# A nanobody at the surface of a nuclear transport factor 2 family protein

The starting design is a nanobody that meets its target, a nuclear transport factor 2 family protein from Actinomycetota, with all three CDR loops. Every structure and binding effect described here is computed, not measured.

Target: MSVHDDLLELERAAWKAFSSDGDSAAAFYEQVLARHVLMLLPGGLVIDDRAQIVDSMRGAPWTSFELSNERVLQLTEGSAVGAYQATARRGKSDYTALFNSTYVREGDSWRLAVHQQTPV

Starting nanobody: QVQLVESGGGLVQAGGSLTLSCVASGRTFSNYLMGWFRQAPGKEREFVAAIFGSRGSTNYADSVKGRFTISRDDAKNTVYLQMNSLKPEETAVYYCAAQLDLFNIYNEDDYEYWGQGTQVTVSS

Predicted complex (target, then binder):
């Protein structure tokens, strides 16, 4: 599979995890996060604590999501960016944002190193 | 049993200051995003401030920036809201809230836990 397909498969798997129970979401992120991670989230939230990020995945699951406008920018053989728009729903909440996920190679695996959300 | 309990509300003159506290029990909230909301009489509940993480990433509603400060003391499982230069229109019930995930911090529907509120009254 291409780098394009690999990154988008990872992002779709992440969204499936966000839409499942909290333990499954946390387990997914425990495996996918890079050794060093930085998240820039809405409202100016900056998070670089790996354990805190994993624990935050135990929130309420999304009941539906849709990804669109997917693109991948490969920066080097060992680094690439997946970007897309997501719309997600749970209860009365609707959330739409542009997503930027930067992956790096760690051994044979792509690992999430930088994640950014820009609500629209 | 998880509880959030606000305290520190009361009557204050315009231009005055109050510190609200929110004590959590039943679990540790150090990995939660903690927020303050307020509801004035006859109005919808609105976002005031939020804090996340051990490094204290914060966000404020535009109407309170520069006057309010949110902080947390994880050893005490407590979140604070320091309110300075209070205005009469800030008379409201103030609620502490918590959510575990890191999505939409402004939307009350995404917060899992809520306190019962503390009244703040700002007189002219």

Numbering is sequential along each chain and follows no antibody scheme. CDR1 touches the target helix at Q52 and D55, while CDR2 lies along the target strand around L45 and I47. In CDR3, L102 rests against target L41, I47 and S56, and F103 sits among target aromatics including W62, Y95 and F99. Binder D101 and D110 form salt bridges with target R90.

## The helix, the strand and the K92 edge

The first variant is N31S+S57Q. Binder N31 lies against target D55 and hydrogen-bonds to it, while binder S57 touches target L45 and bonds to the backbone of V46. The pair outperforms the starting design in silico and becomes the running best. Both new residues keep these hydrogen bonds, and Q57 also leans on target V46. Its longer reach may suit the strand, but neither mutation is tested alone.

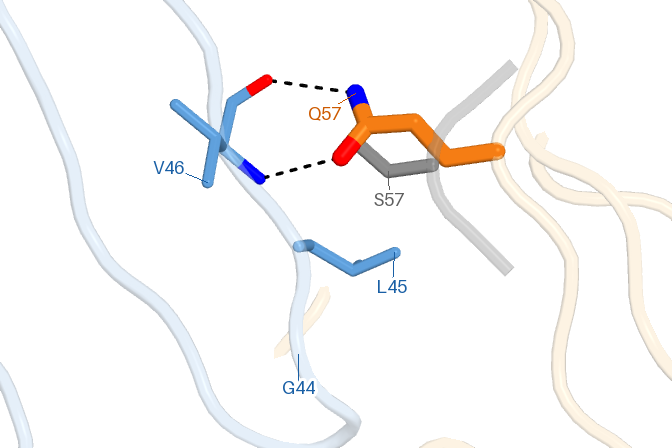
S57Q beside target G44, L45 and V46, with the old side chain in gray, the new one in orange and target residues in blue. In every panel, a dashed line is a polar contact in that particular model; the description keeps to bonds found in a majority of the models.

D109Y replaces a CDR3 aspartate that rests against target K92. Predicted binding is stronger, and the mutation is kept. The tyrosine covers both K92 and S93 of the target, and binder E112 gains contact with target A60. The aspartate had no salt bridge to lose, and a broad ring probably fits better against the lysine's hydrocarbon stem.

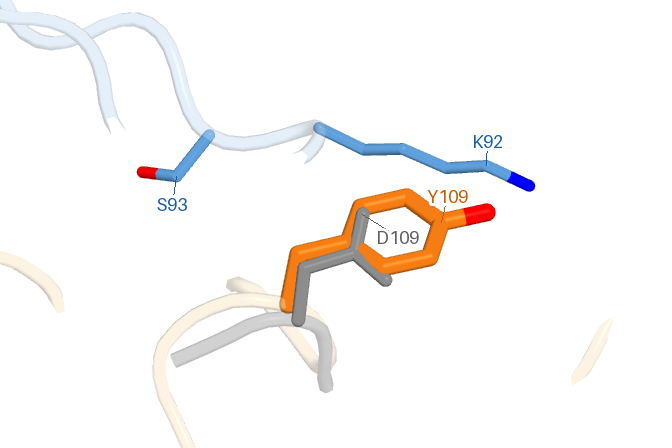
D109Y with target K92 and S93.

In CDR2, S54R alters a serine that only grazes target Q52. Predicted binding is about the same, so serine stays. The arginine brushes target D49 and Q52 without forming a salt bridge, suggesting a position too peripheral to contribute much.

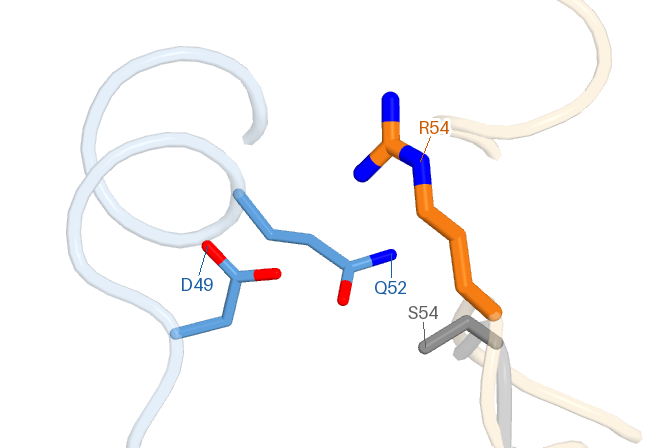
S54R near target D49 and Q52.

## The CDR3 leucines and their surroundings

S30F+L102D changes a CDR1 serine in faint contact with target Q52 and a CDR3 leucine nestled against target L41, L45 and S56. This variant is expected to be a far weaker binder than the running best and is dropped. It cannot be placed reliably on the target, so its contacts are unknown. Burying a carboxylate among leucines is a plausible cost, although S30F may share the blame.

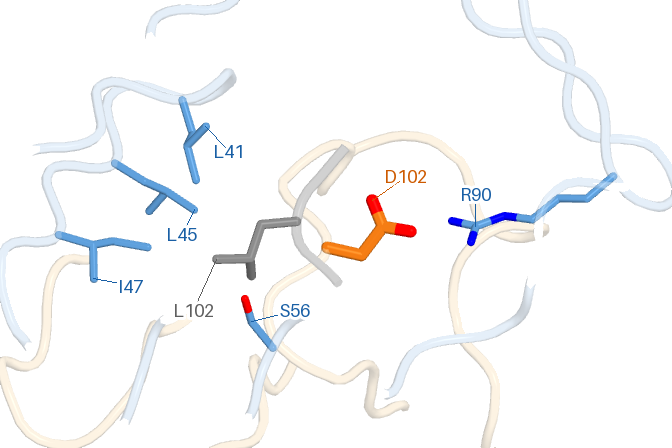
L102D, with the variant laid onto the earlier design's pose, among target L41, L45, I47, S56 and R90.

L100V+Y109I alters the leucine lying against target R58 and the tyrosine covering target K92 and S93. It underperforms by a wide margin in silico and is set aside. Here too, no trustworthy pose emerges. The smaller, β-branched side chains may fail to reach their partners, but their effects cannot be separated.

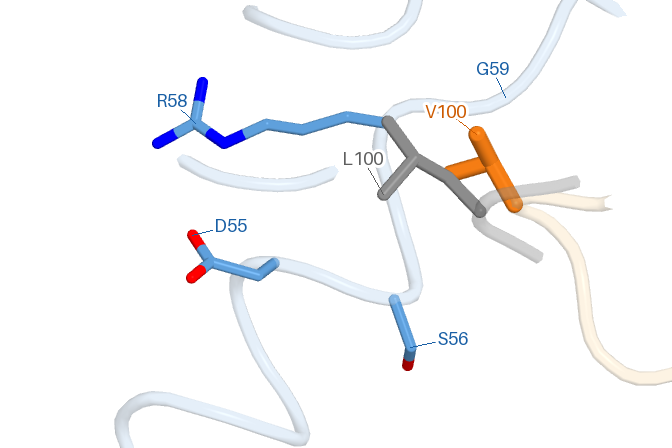
L100V with target D55, S56, R58 and G59.

L33Y enlarges a CDR1 leucine that just reaches target L45. The mutation is predicted to diminish binding and is not retained. Tyrosine makes the same marginal contact, so the interface offers no clear explanation. The ring may crowd the binder's own loops.

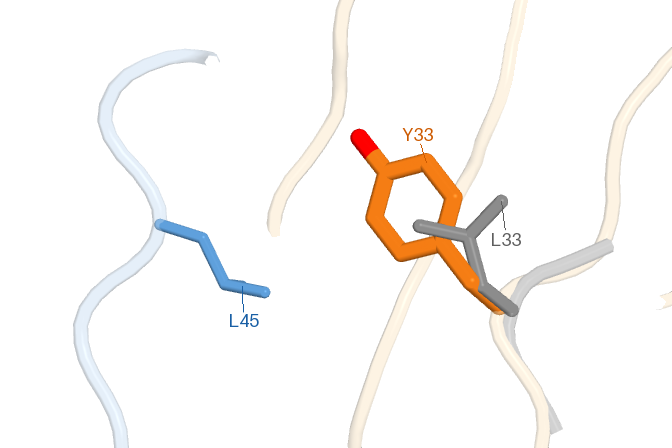
L33Y near target L45.

## Around target R90 and Y95

Q99K changes a glutamine at the base of CDR3 that has no consistent contact with the target. It is predicted to boost binding and joins the running best. The lysine lies near target R90, a pairing of like charges that would ordinarily be unfavorable. Binder L102 gains contact with target I47, while binder D101 loses its contacts with target S56 and G59, and binder F103 loses a backbone hydrogen bond to target Y95. The loop may settle differently, but these contacts do not explain the gain.

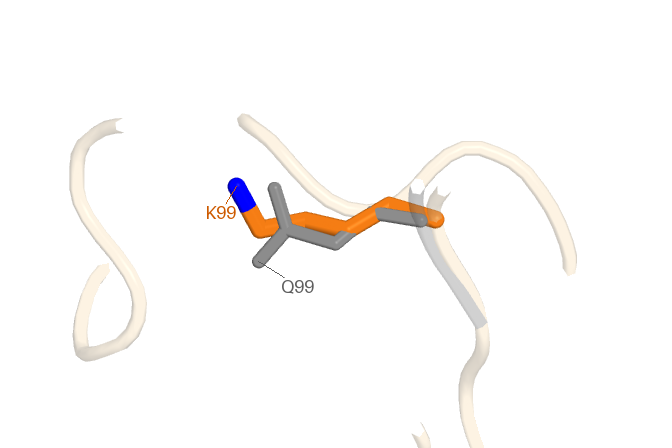
Q99K, with no target residue close enough to be drawn.

F52S+D101F replaces a CDR2 phenylalanine resting on target I47 and a CDR3 aspartate paired with target R90. Predicted binding is much weaker, and the running best stands. Binder S52 only skims target L45, and F101 trades the salt bridge for contact with target F18, M57, G59 and A60. Losing the charge pair, the ring at position 52, or both could account for the result.

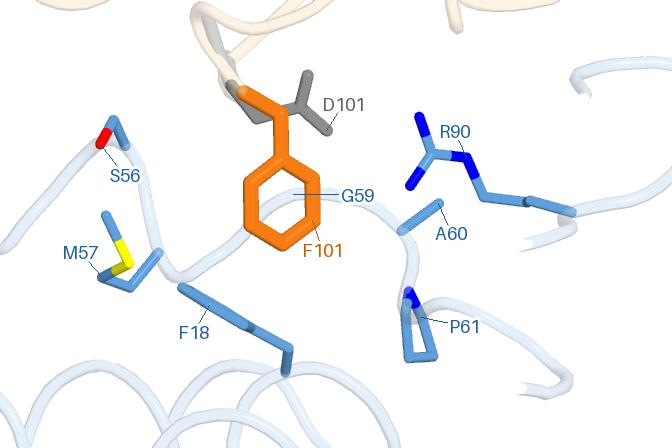
D101F among target F18, S56, M57, G59, A60, P61 and R90.

D110Y changes the other aspartate paired with target R90, one that also hydrogen-bonds to target S93. The variant greatly underperforms the running best in silico and is discarded. Tyrosine lies against target W62, S93 and Y95 and bonds to the backbone of D94 and Y95, but the salt bridge is gone. These additions apparently cannot replace a negative charge beside the arginine.

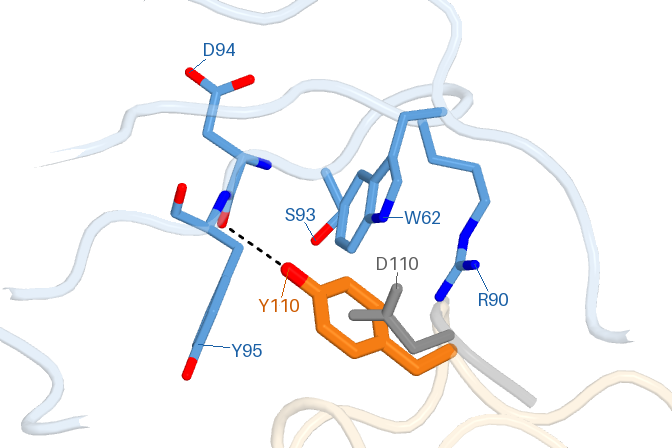
D110Y with target W62, R90, S93, D94 and Y95.

N104D puts a charge on a CDR3 residue that leans on target Y95. The result is expected to be a weaker binder, so asparagine remains. Aspartate keeps the contact, and a few others appear elsewhere, leaving the decline without an obvious cause. One possibility is the cost of stripping water from a carboxylate that gains no positive partner.

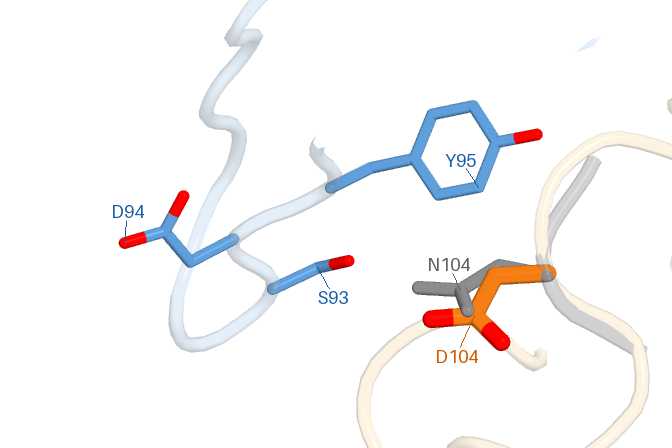
N104D beside target S93, D94 and Y95.

## The target strand around V46

Q57L replaces the binder glutamine that touches target L45 and hydrogen-bonds to the backbone of V46. Predicted binding is weaker, and the mutation is dropped. Leucine contacts target I47 instead, and the bond from binder S31 to target D55 also disappears. A hydrocarbon side chain cannot hydrogen-bond to the strand, which probably contributes to the loss.

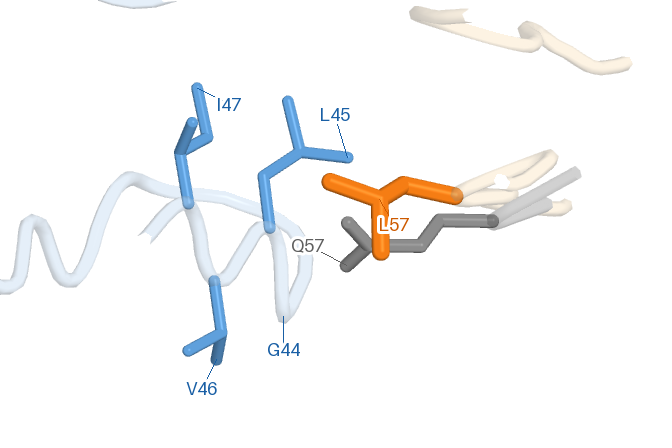
Q57L along target G44, L45, V46 and I47.

Q57W exchanges the same glutamine, with its hold on target L45 and V46, for tryptophan. It performs on a par with the running best in silico and is not adopted. Tryptophan spreads over target G43, G44 and L45 and hydrogen-bonds to the glycine backbones. This suggests that quite different shapes can serve here if they combine packing with a bond to the target backbone.

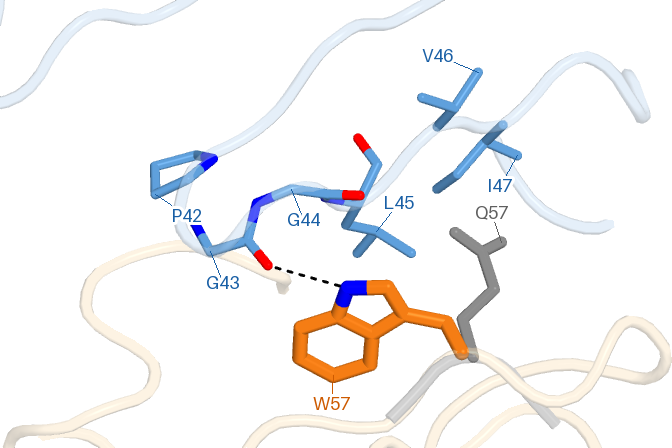
Q57W with target P42, G43, G44, L45, V46 and I47.

## The CDR1 side

S31R lengthens a binder serine that touches and hydrogen-bonds to target D55. Predicted binding is essentially unchanged, and serine is retained. Arginine forms a salt bridge with target D55 but also approaches target R58, so attraction and repulsion may cancel.

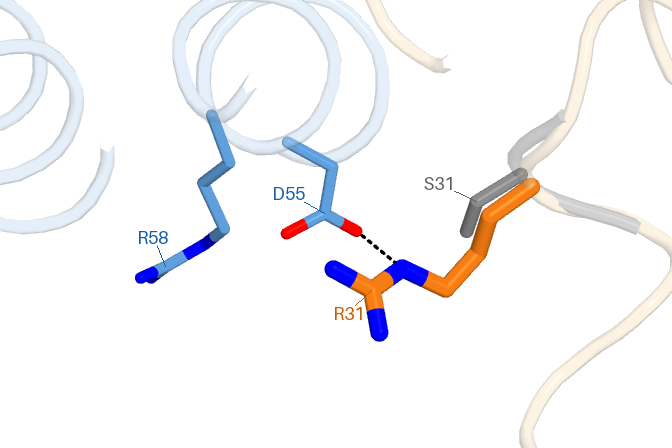
S31R with target D55 and R58.

L33I reshapes the binder leucine that grazes target L45. The variant is expected to bind about as well as the running best, which stays in place. Isoleucine has no persistent target contact. Taken with L33Y, this suggests that modest size matters more here than reaching the target.

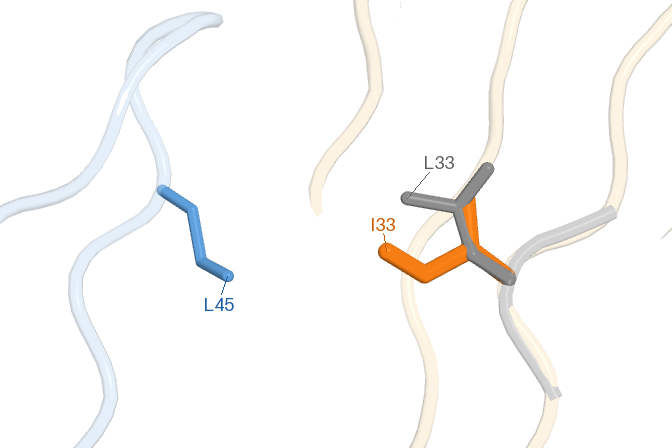
L33I near target L45.

## The target loops at G59 and G43

D101Y replaces an aspartate salt-bridged to target R90, this time with binder F52 intact. It is predicted to diminish binding sharply and is not kept. Tyrosine contacts target F18, M57, R58, G59 and W62 and bonds to the backbone of M57, but the salt bridge is lost. As at binder position 110, the charge pair appears to be worth more than extensive aromatic packing, a reading that also fits F52S+D101F.

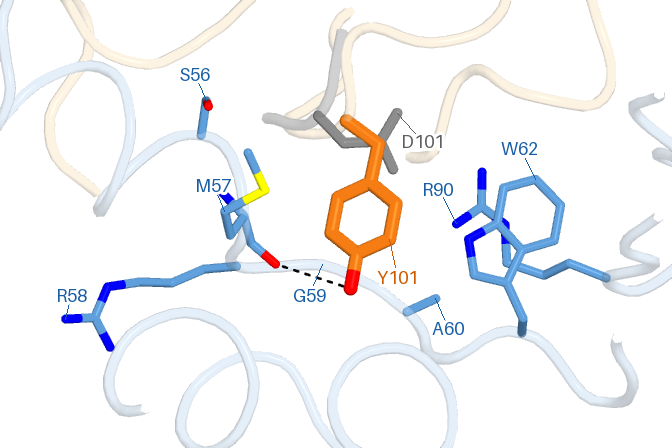
D101Y among target S56, M57, R58, G59, A60, W62 and R90.

Q57W+N59Y changes the glutamine held against target L45 and V46 together with a CDR2 asparagine bonded to the backbone of target G43. The combination underperforms in silico, leaving the running best unchanged. Binder W57 rests on target L45 and V46, and binder Y59 on target G43, but neither hydrogen-bonds to the backbone. The salt bridge from binder R55 to target D48 also goes. Since Q57W alone is neutral, N59Y is the likely cause in this setting, perhaps because neighboring bulky rings displace the loop's polar contacts.

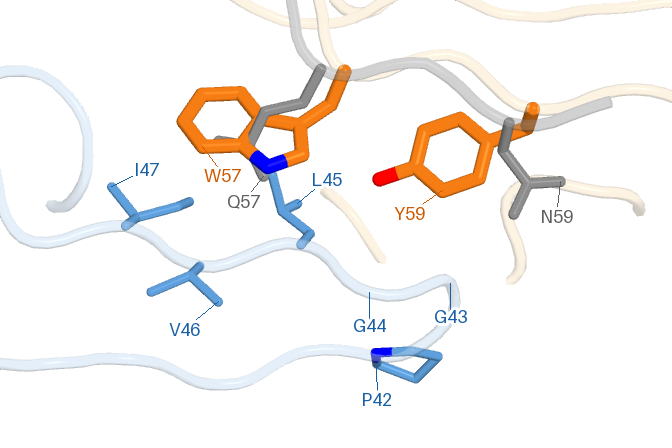
Q57W+N59Y along target P42, G43, G44, L45, V46 and I47.

## The whole interface

The best design overall carries N31S+S57Q+Q99K+D109Y. It is expected to be a far stronger binder than the starting nanobody, and its interface is modelled with moderate confidence.

Final nanobody: QVQLVESGGGLVQAGGSLTLSCVASGRTFSSYLMGWFRQAPGKEREFVAAIFGSRGQTNYADSVKGRFTISRDDAKNTVYLQMNSLKPEETAVYYCAAKLDLFNIYNEYDYEYWGQGTQVTVSS

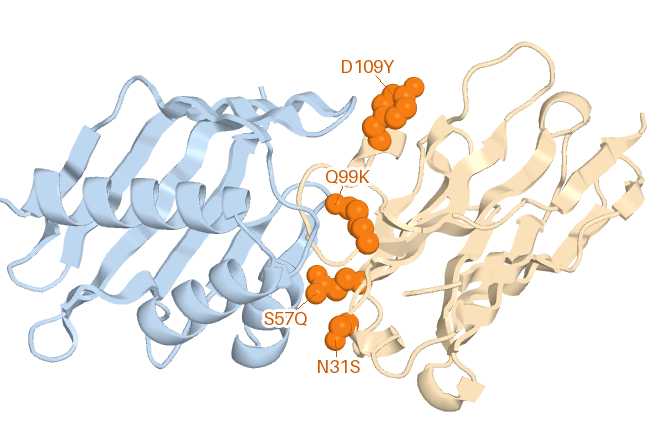
The final complex, with the target in pale blue, the binder in pale orange and side chains that differ from the start as orange spheres.

The predictions most clearly favor aspartates at binder positions 101 and 110, facing target R90. Alongside them, the best design keeps hydrophobic L102 against target L41, L45 and I47, and aromatic F103 among target W62, Y95 and F99, although L102 is never changed alone and F103 is never varied. Tyrosine is preferred to aspartate at binder position 109, over target K92 and S93, and lysine is preferred to glutamine at 99 for reasons that remain unclear.

Along the target segment from G43 to V46, the predictions favor residues that hydrogen-bond to the backbone: glutamine or tryptophan at binder position 57, and asparagine at 59. A small polar residue suffices at binder position 31. They argue against leucine at 57, tyrosine at 33, a negative charge at 104 and, above all, giving up a salt bridge to target R90 in exchange for a larger aromatic contact.